# Designing a minibinder against a GmrSD domain protein

A leucine on one of the target's helices stands out at this site: the starting binder gathers both a helix and a strand around it. The target is a GmrSD restriction endonuclease N-terminal domain-containing protein from Vibrionaceae, and the binder has 69 residues. All structures and binding effects described here are computed, not measured.

Target sequence: MAGHIPPRQQLGRHRAFDIEYLVHIKAKGEHKGCRWSGRSAMGLPLPEWQRPYEWDLTQQERFIESIYKDLYHGVYVVNSTDYVDSSGCPKKFSSALIDGQQRITTLERYLSGEFKVFGAYWLELSKAEHRRFLTTPFHCIEVDIWDEMELRDLSDRLAFGGTTHKDEYRATKGYNYSEQSQV

Starting binder: MEEFLRKLRRLLSKVDKKAGEEYFKLVEPAVRRMDPGDFLLISFEGFSYYIEREGDDEFSISIIRDDDR

Modelled complex:
């Protein structure tokens, strides 16, 4: 009858952005007093279940080096942007960073001048060196998910599919599935 | 240029006088290298500053309070 492999499911819409896109996201500053999250990375709000920033300085340096060397080809995952009609405030989980928190936070630290790479701070570099970094592809997948359990499950699947995590960092830890059935 | 650099120095020094003066030493040369049309994002002690050079003597700055990470 059918093969053993199910049909492909597209996670979401692929966006061919560069690093400069994230700088503009941070600079835009749309979250004026009606935010659903007090945490962010490069201006992308973090859901409460996202683990703490864990990378040590060596990991941070190696990641930025990989971008300069054109060795990084990964993607990050964000949720779509949407607003509450009556207030214009972002809906809960609007623009949420679902996967890539460690990498995006590292970008933010580097561009903020918090550590050196190849012996120099970001601000010490030439315009040509800035343009080279900023135009490096840094693609994202945009999802459109508004059910919290579904987002938590997606976050876990993306994180644990690639690495081993402590149970305390699971996005579904402490989430009560019976609350989702009260409608 | 020099008017904007004085404003930027004051902004950073209001946050933390000693650390702000030290950070300005790093930022000033970067701002001086900007051409019209360039932008620069800097961060200092919980604030981000998005700087644009719009013309020879035209600068704008947007100040963004950083979120927790």
């Amino acid at each position: 009858m059918a093969g053993h492999i199910p049909p492909r499911q597209q996670l979401g819409r692929h966006r061919a952005f560069d690093i400069e896109y994230l700088v503009h996201i941070k600079a835009k500053g749309e979250h004026k007093g009606c935010r659903w999250s007090g945490r962010s990375a490069m201006g992308l709000p973090l859901p409460e279940w996202q683990r703490p920033y864990e990378w040590d300085l060596t990991q941070q340096e190696r990641f930025i080096e990989s971008i300069y060397k054109d060795l990084y080809h990964g993607v990050y995952v964000v949720n779509s942007t949407d607003y509450v009609d009556s207030s214009g405030c972002p809906k809960k989980f609007s623009s949420a960073l679902i996967d890539g928190q460690q990498r995006i936070t590292t970008l933010e630290r580097y561009l903020s001048g918090e550590f050196k790479v190849f012996g120099a701070y970001w601000l010490e570099l030439s315009k040509a060196e800035h343009r080279r970094f900023l135009t490096t592809p840094f693609h994202c997948i945009e999802v459109d998910i508004w059910d919290e359990m579904e987002l938590r499950d997606l976050s876990d699947r993306l994180a644990f599919g690639g690495t081993t995590h402590k149970d305390e960092y699971r996005a579904t830890k402490g989430y009560n599935y019976s609350e989702q059935s009260q409608v | 240029m020099e008017e904007f650099l004085r404003k930027l120095r004051r902004l950073l020094s209001k946050v933390d006088k000693k650390a702000g003066e030290e950070y300005f030493k790093l930022v000033e040369p970067a701002v001086r290298r900007m051409d019209p049309g360039d932008f620069l994002l800097i961060s200092f002690e919980g604030f981000s500053y998005y700087i644009e050079r719009e013309g020879d003597d035209e600068f704008s700055i947007s100040i963004i309070r950083d979120d927790d990470r």

That leucine is target L123, met by the binder's second helix and first strand. The binder's strands also cover the target helix bearing V23 and A27, while its tail follows the target loop from G38 to S40. Each step changes the running best, initially the starting binder.

1. What does F39V, in the binder's first strand, do? Result: Predicted affinity is much lower, and the change is dropped. F39 lies against target E20, V23, H24 and L134, whereas valine reaches only H24. Binder S43 also loses its hydrogen bond to target S112. Valine is probably too short to cover this surface.

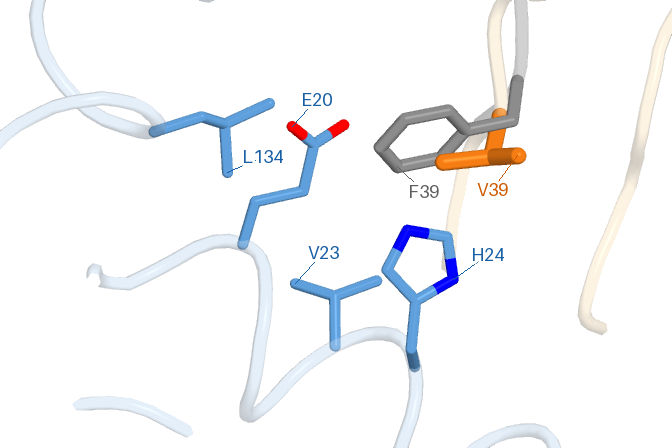
F39V beside target E20, V23, H24 and L134, with the old side chain gray, the new one orange and target residues blue. The close-ups each come from a single predicted structure, whose polar contacts are dashed; some don't hold up in repeat predictions, and the text doesn't count them.

2. How do V27M in the second helix, F39H and S48M in the strands, and D68Q in the tail fare together? Result: The set is predicted to be strongly deleterious and is discarded. Beforehand, F39 covers the patch around target V23, the D68 backbone bonds with target G38 and S40, and V27 and S48 only graze the target. The variant cannot be placed reliably, so its contacts are unknown. A more polar ring at position 39 may contribute, but no change is isolated.

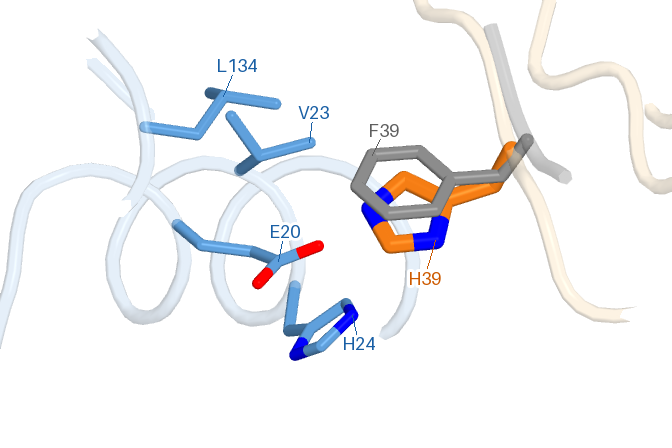
F39H with target E20, V23, H24 and L134.

3. What follows from L26R and R33H in the second helix, D35A in the next loop and S48D in the second strand? Result: Predicted affinity falls sharply, so the starting binder remains the running best. Originally, L26 rests on target L123 and E124, R33 bonds to the L123 backbone, D35 pairs with target K127, and S48 skims target K26. No dependable model of the new complex emerges. Alanine cannot form the salt bridge, which is one possible cause among several.

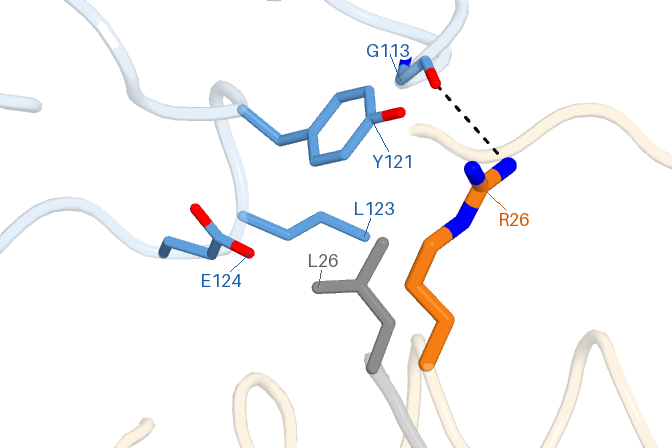
L26R with target G113, Y121, L123 and E124.

4. What is the effect of I64Y in the third strand? Result: Predicted affinity is lower, and isoleucine stays. Both side chains sit against target A27, so the contacts do not explain the loss.

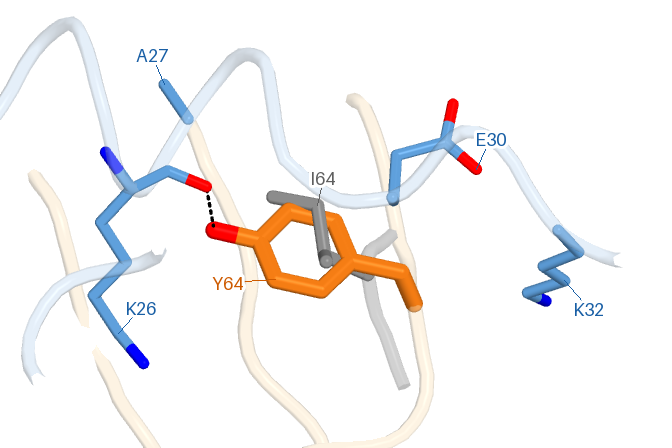
I64Y with target K26, A27, E30 and K32.

5. How does the binder respond to A30V in its second helix? Result: The change is predicted to be strongly beneficial and enters the running best. Alanine hardly reaches target L123, while valine settles against it. Binder R33 trades its bond to the L123 backbone for contact with target S126 and K127, and binder L40 leaves L123. Valine's extra methyl groups plausibly fill a gap beside the leucine, burying nonpolar surface.

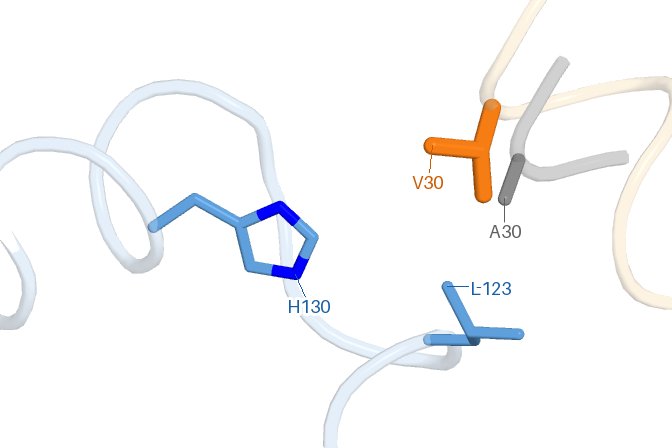
A30V with target L123 and H130.

6. With V30 in place, what does F39V do? Result: Predicted affinity is again much lower, so F39 is retained. Valine keeps target H24 but gives up E20 and V23, and the binder's tail loses hydrogen bonds to target G38 and R39. Better packing at L123 apparently cannot replace the ring.

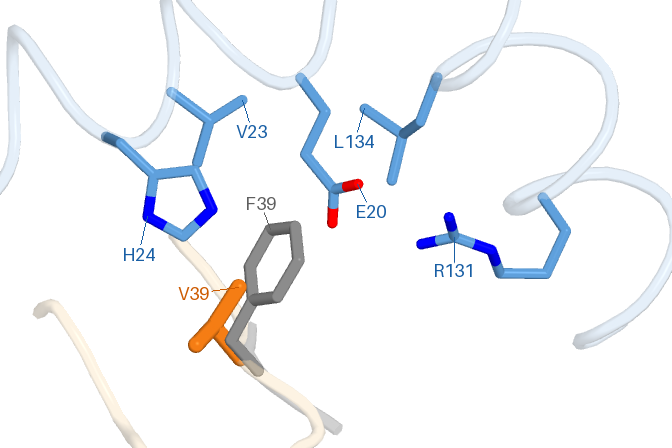
F39V with target E20, V23, H24, R131 and L134.

7. What happens when L26K and R33W in the second helix accompany D67L and D68P in the tail? Result: Predicted affinity is higher, and all four are carried forward. W33 lies across target S126, K127 and H130, without arginine's hydrogen bonds, while K26 largely withdraws from target L123. L67 still touches target S40 but lacks aspartate's salt bridge to target R35, and P68 keeps the backbone bond to S40 but not G38. Binder S48 gains a hydrogen bond to target K26. The broad tryptophan ring or a stiffer tail may outweigh the losses, though no single change can take the credit.

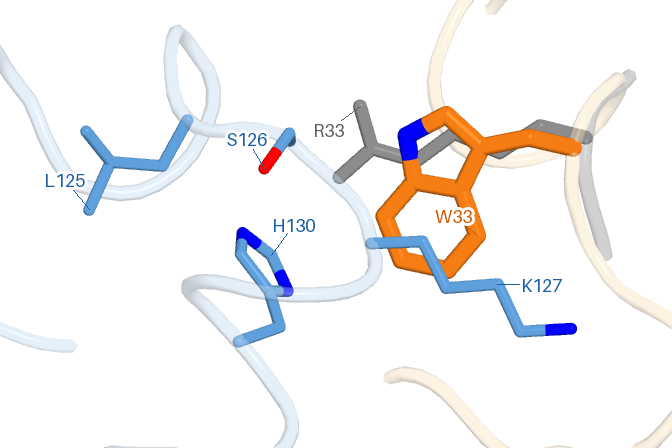
R33W with target L125, S126, K127 and H130.

8. What comes of E45K, a charge reversal in a binder loop? Result: It is predicted to be neutral and is not kept. Neither side chain makes lasting contact with the target, which probably explains the indifference.

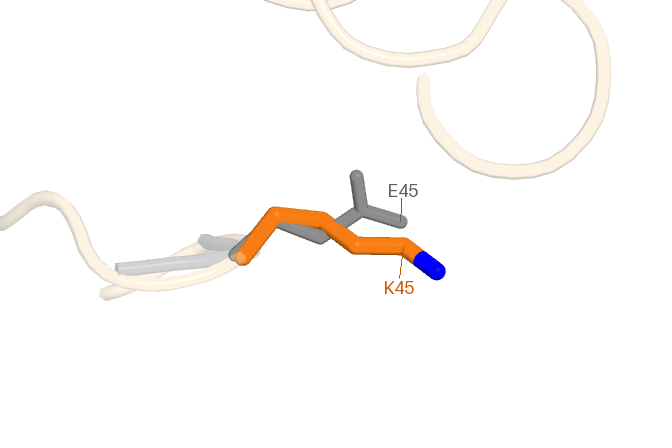
E45K, with no target residue near enough to draw.

9. How does D35P, in the loop after the second helix, fare? Result: Predicted affinity drops steeply, and D35 stays. Proline touches target K127 but cannot reproduce aspartate's salt bridge, and binder W33 loses contact with target S126. The missing charge is a likely cause, although proline may also distort the loop.

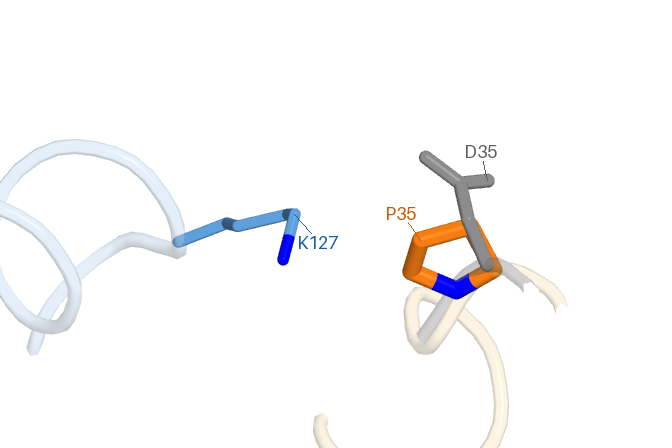
D35P with target K127.

10. What does S43A do in the first strand? Result: Predicted affinity is about the same, and the running best keeps serine. Alanine still rests on target S112 without the hydrogen bond. That bond seems to add little, perhaps because water is an equally good partner.

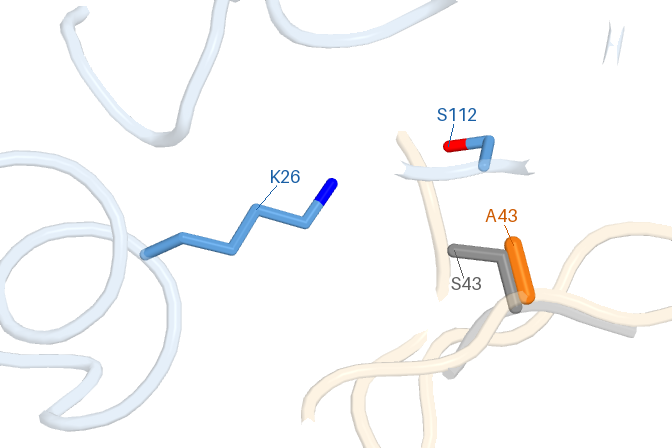
S43A with target K26 and S112.

11. What is the effect of R6E, a charge reversal in the first helix? Result: The change is predicted to be neutral and is left behind. As with position 45, neither the old nor the new residue engages the target steadily.

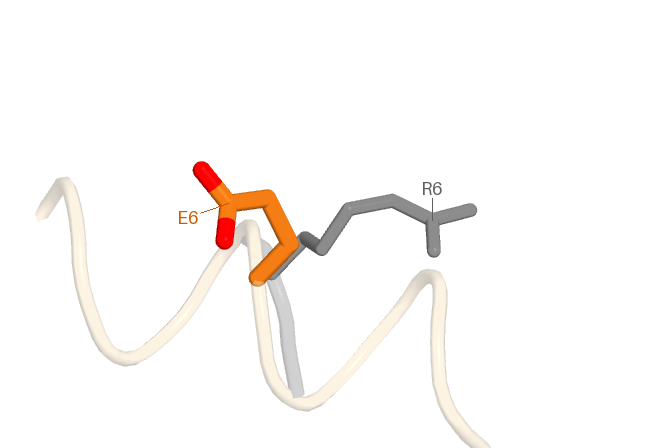
R6E, with no target residue close enough to show.

12. How do D35S in the loop, F39W and L41P in the first strand, and P68D in the tail combine? Result: They are predicted to be strongly deleterious, and none is kept. S35 hydrogen-bonds to target K127, but the salt bridges from binder positions 35 and 38 disappear. W39 leaves target E20 and spreads over V23, H24, A27 and K28. P41 exchanges target V23 and K26 for L111 and W122, and D68 loses the backbone bond to target S40. Lost charge pairing and a proline disturbing the strand are both plausible causes, inseparable here.

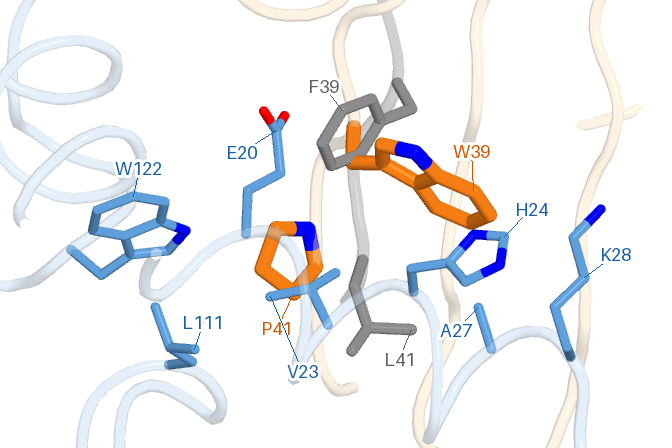
F39W and L41P with target E20, V23, H24, A27, K28, L111 and W122.

13. What about L41Q and I64V in the strands, with L67H and P68W in the tail? Result: Predicted affinity is far lower, leaving the running best unchanged. Q41 bonds to target S112 instead of covering V23 and K26, V64 falls away from target A27, and H67 and W68 only brush target S40. Binder D38 also loses its salt bridge to target K127. The cost may reflect looser packing in several places at once.

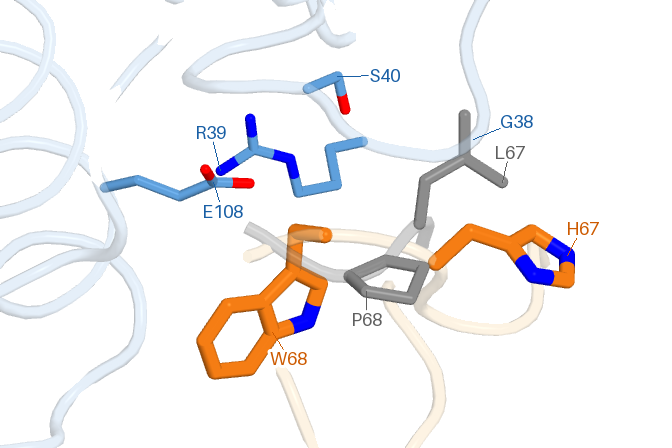
P68W and L67H with target G38, R39, S40 and E108.

14. What does L67Q do in the tail? Result: Predicted affinity hardly moves, and leucine remains. Glutamine keeps the contact with target S40 and adds a hydrogen bond to it, which may merely repay the cost of shedding water.

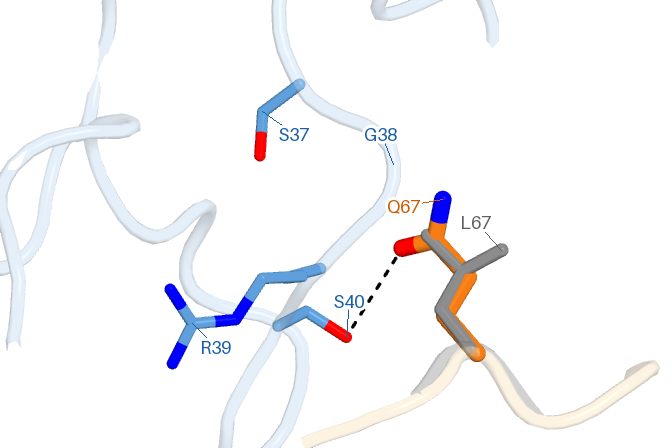
L67Q with target S37, G38, R39 and S40.

15. How does L41F in the first strand fare? Result: It is predicted to be deleterious and is not adopted. Phenylalanine keeps target K26 and reaches L111 and S112, but leaves V23. Binder D38 loses its salt bridge to target K127, and binder S43 its bond to S112. The ring probably fits less well than leucine and displaces its neighbors.

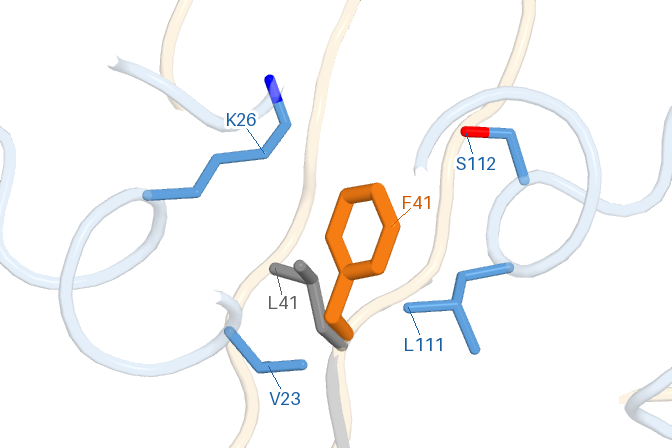
L41F with target V23, K26, L111 and S112.

The overall best is the design from step 7, carrying L26K, A30V, R33W, D67L and D68P. Its predicted affinity is much higher than the starting binder's, and its interface is modelled with confidence.

Final binder: MEEFLRKLRRLLSKVDKKAGEEYFKKVEPVVRWMDPGDFLLISFEGFSYYIEREGDDEFSISIIRDLPR

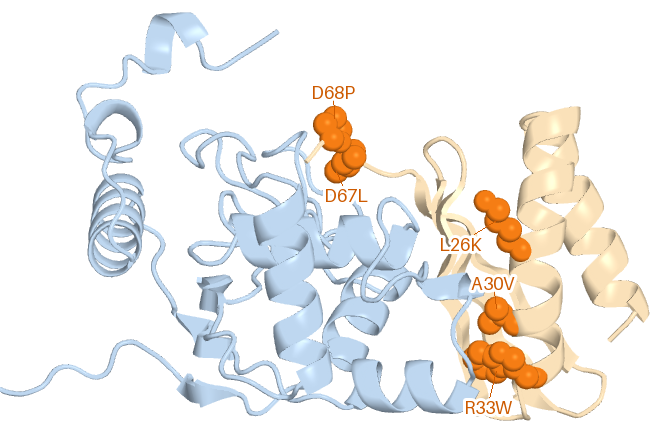
The final complex, with the target pale blue, the binder pale orange and side chains that differ from the start as orange spheres.

The predictions favor a binder with well-fitted nonpolar side chains: valine at 30 against target L123, phenylalanine at 39 over E20 and V23, leucine at 41 against V23 and K26, and isoleucine at 64 on A27. They also favor aspartate at 35 facing target K127, which binder D38 pairs with too. Binder K26, W33, L67 and P68 are supported only as a group.

The changes to avoid, by these predictions, are valine at 39, aromatic rings at 41 or 64, and proline at 35. Side-chain hydrogen bonds from binder positions 43 and 67 appear optional, and charge reversals at 6 and 45, away from the interface, leave predicted affinity about the same.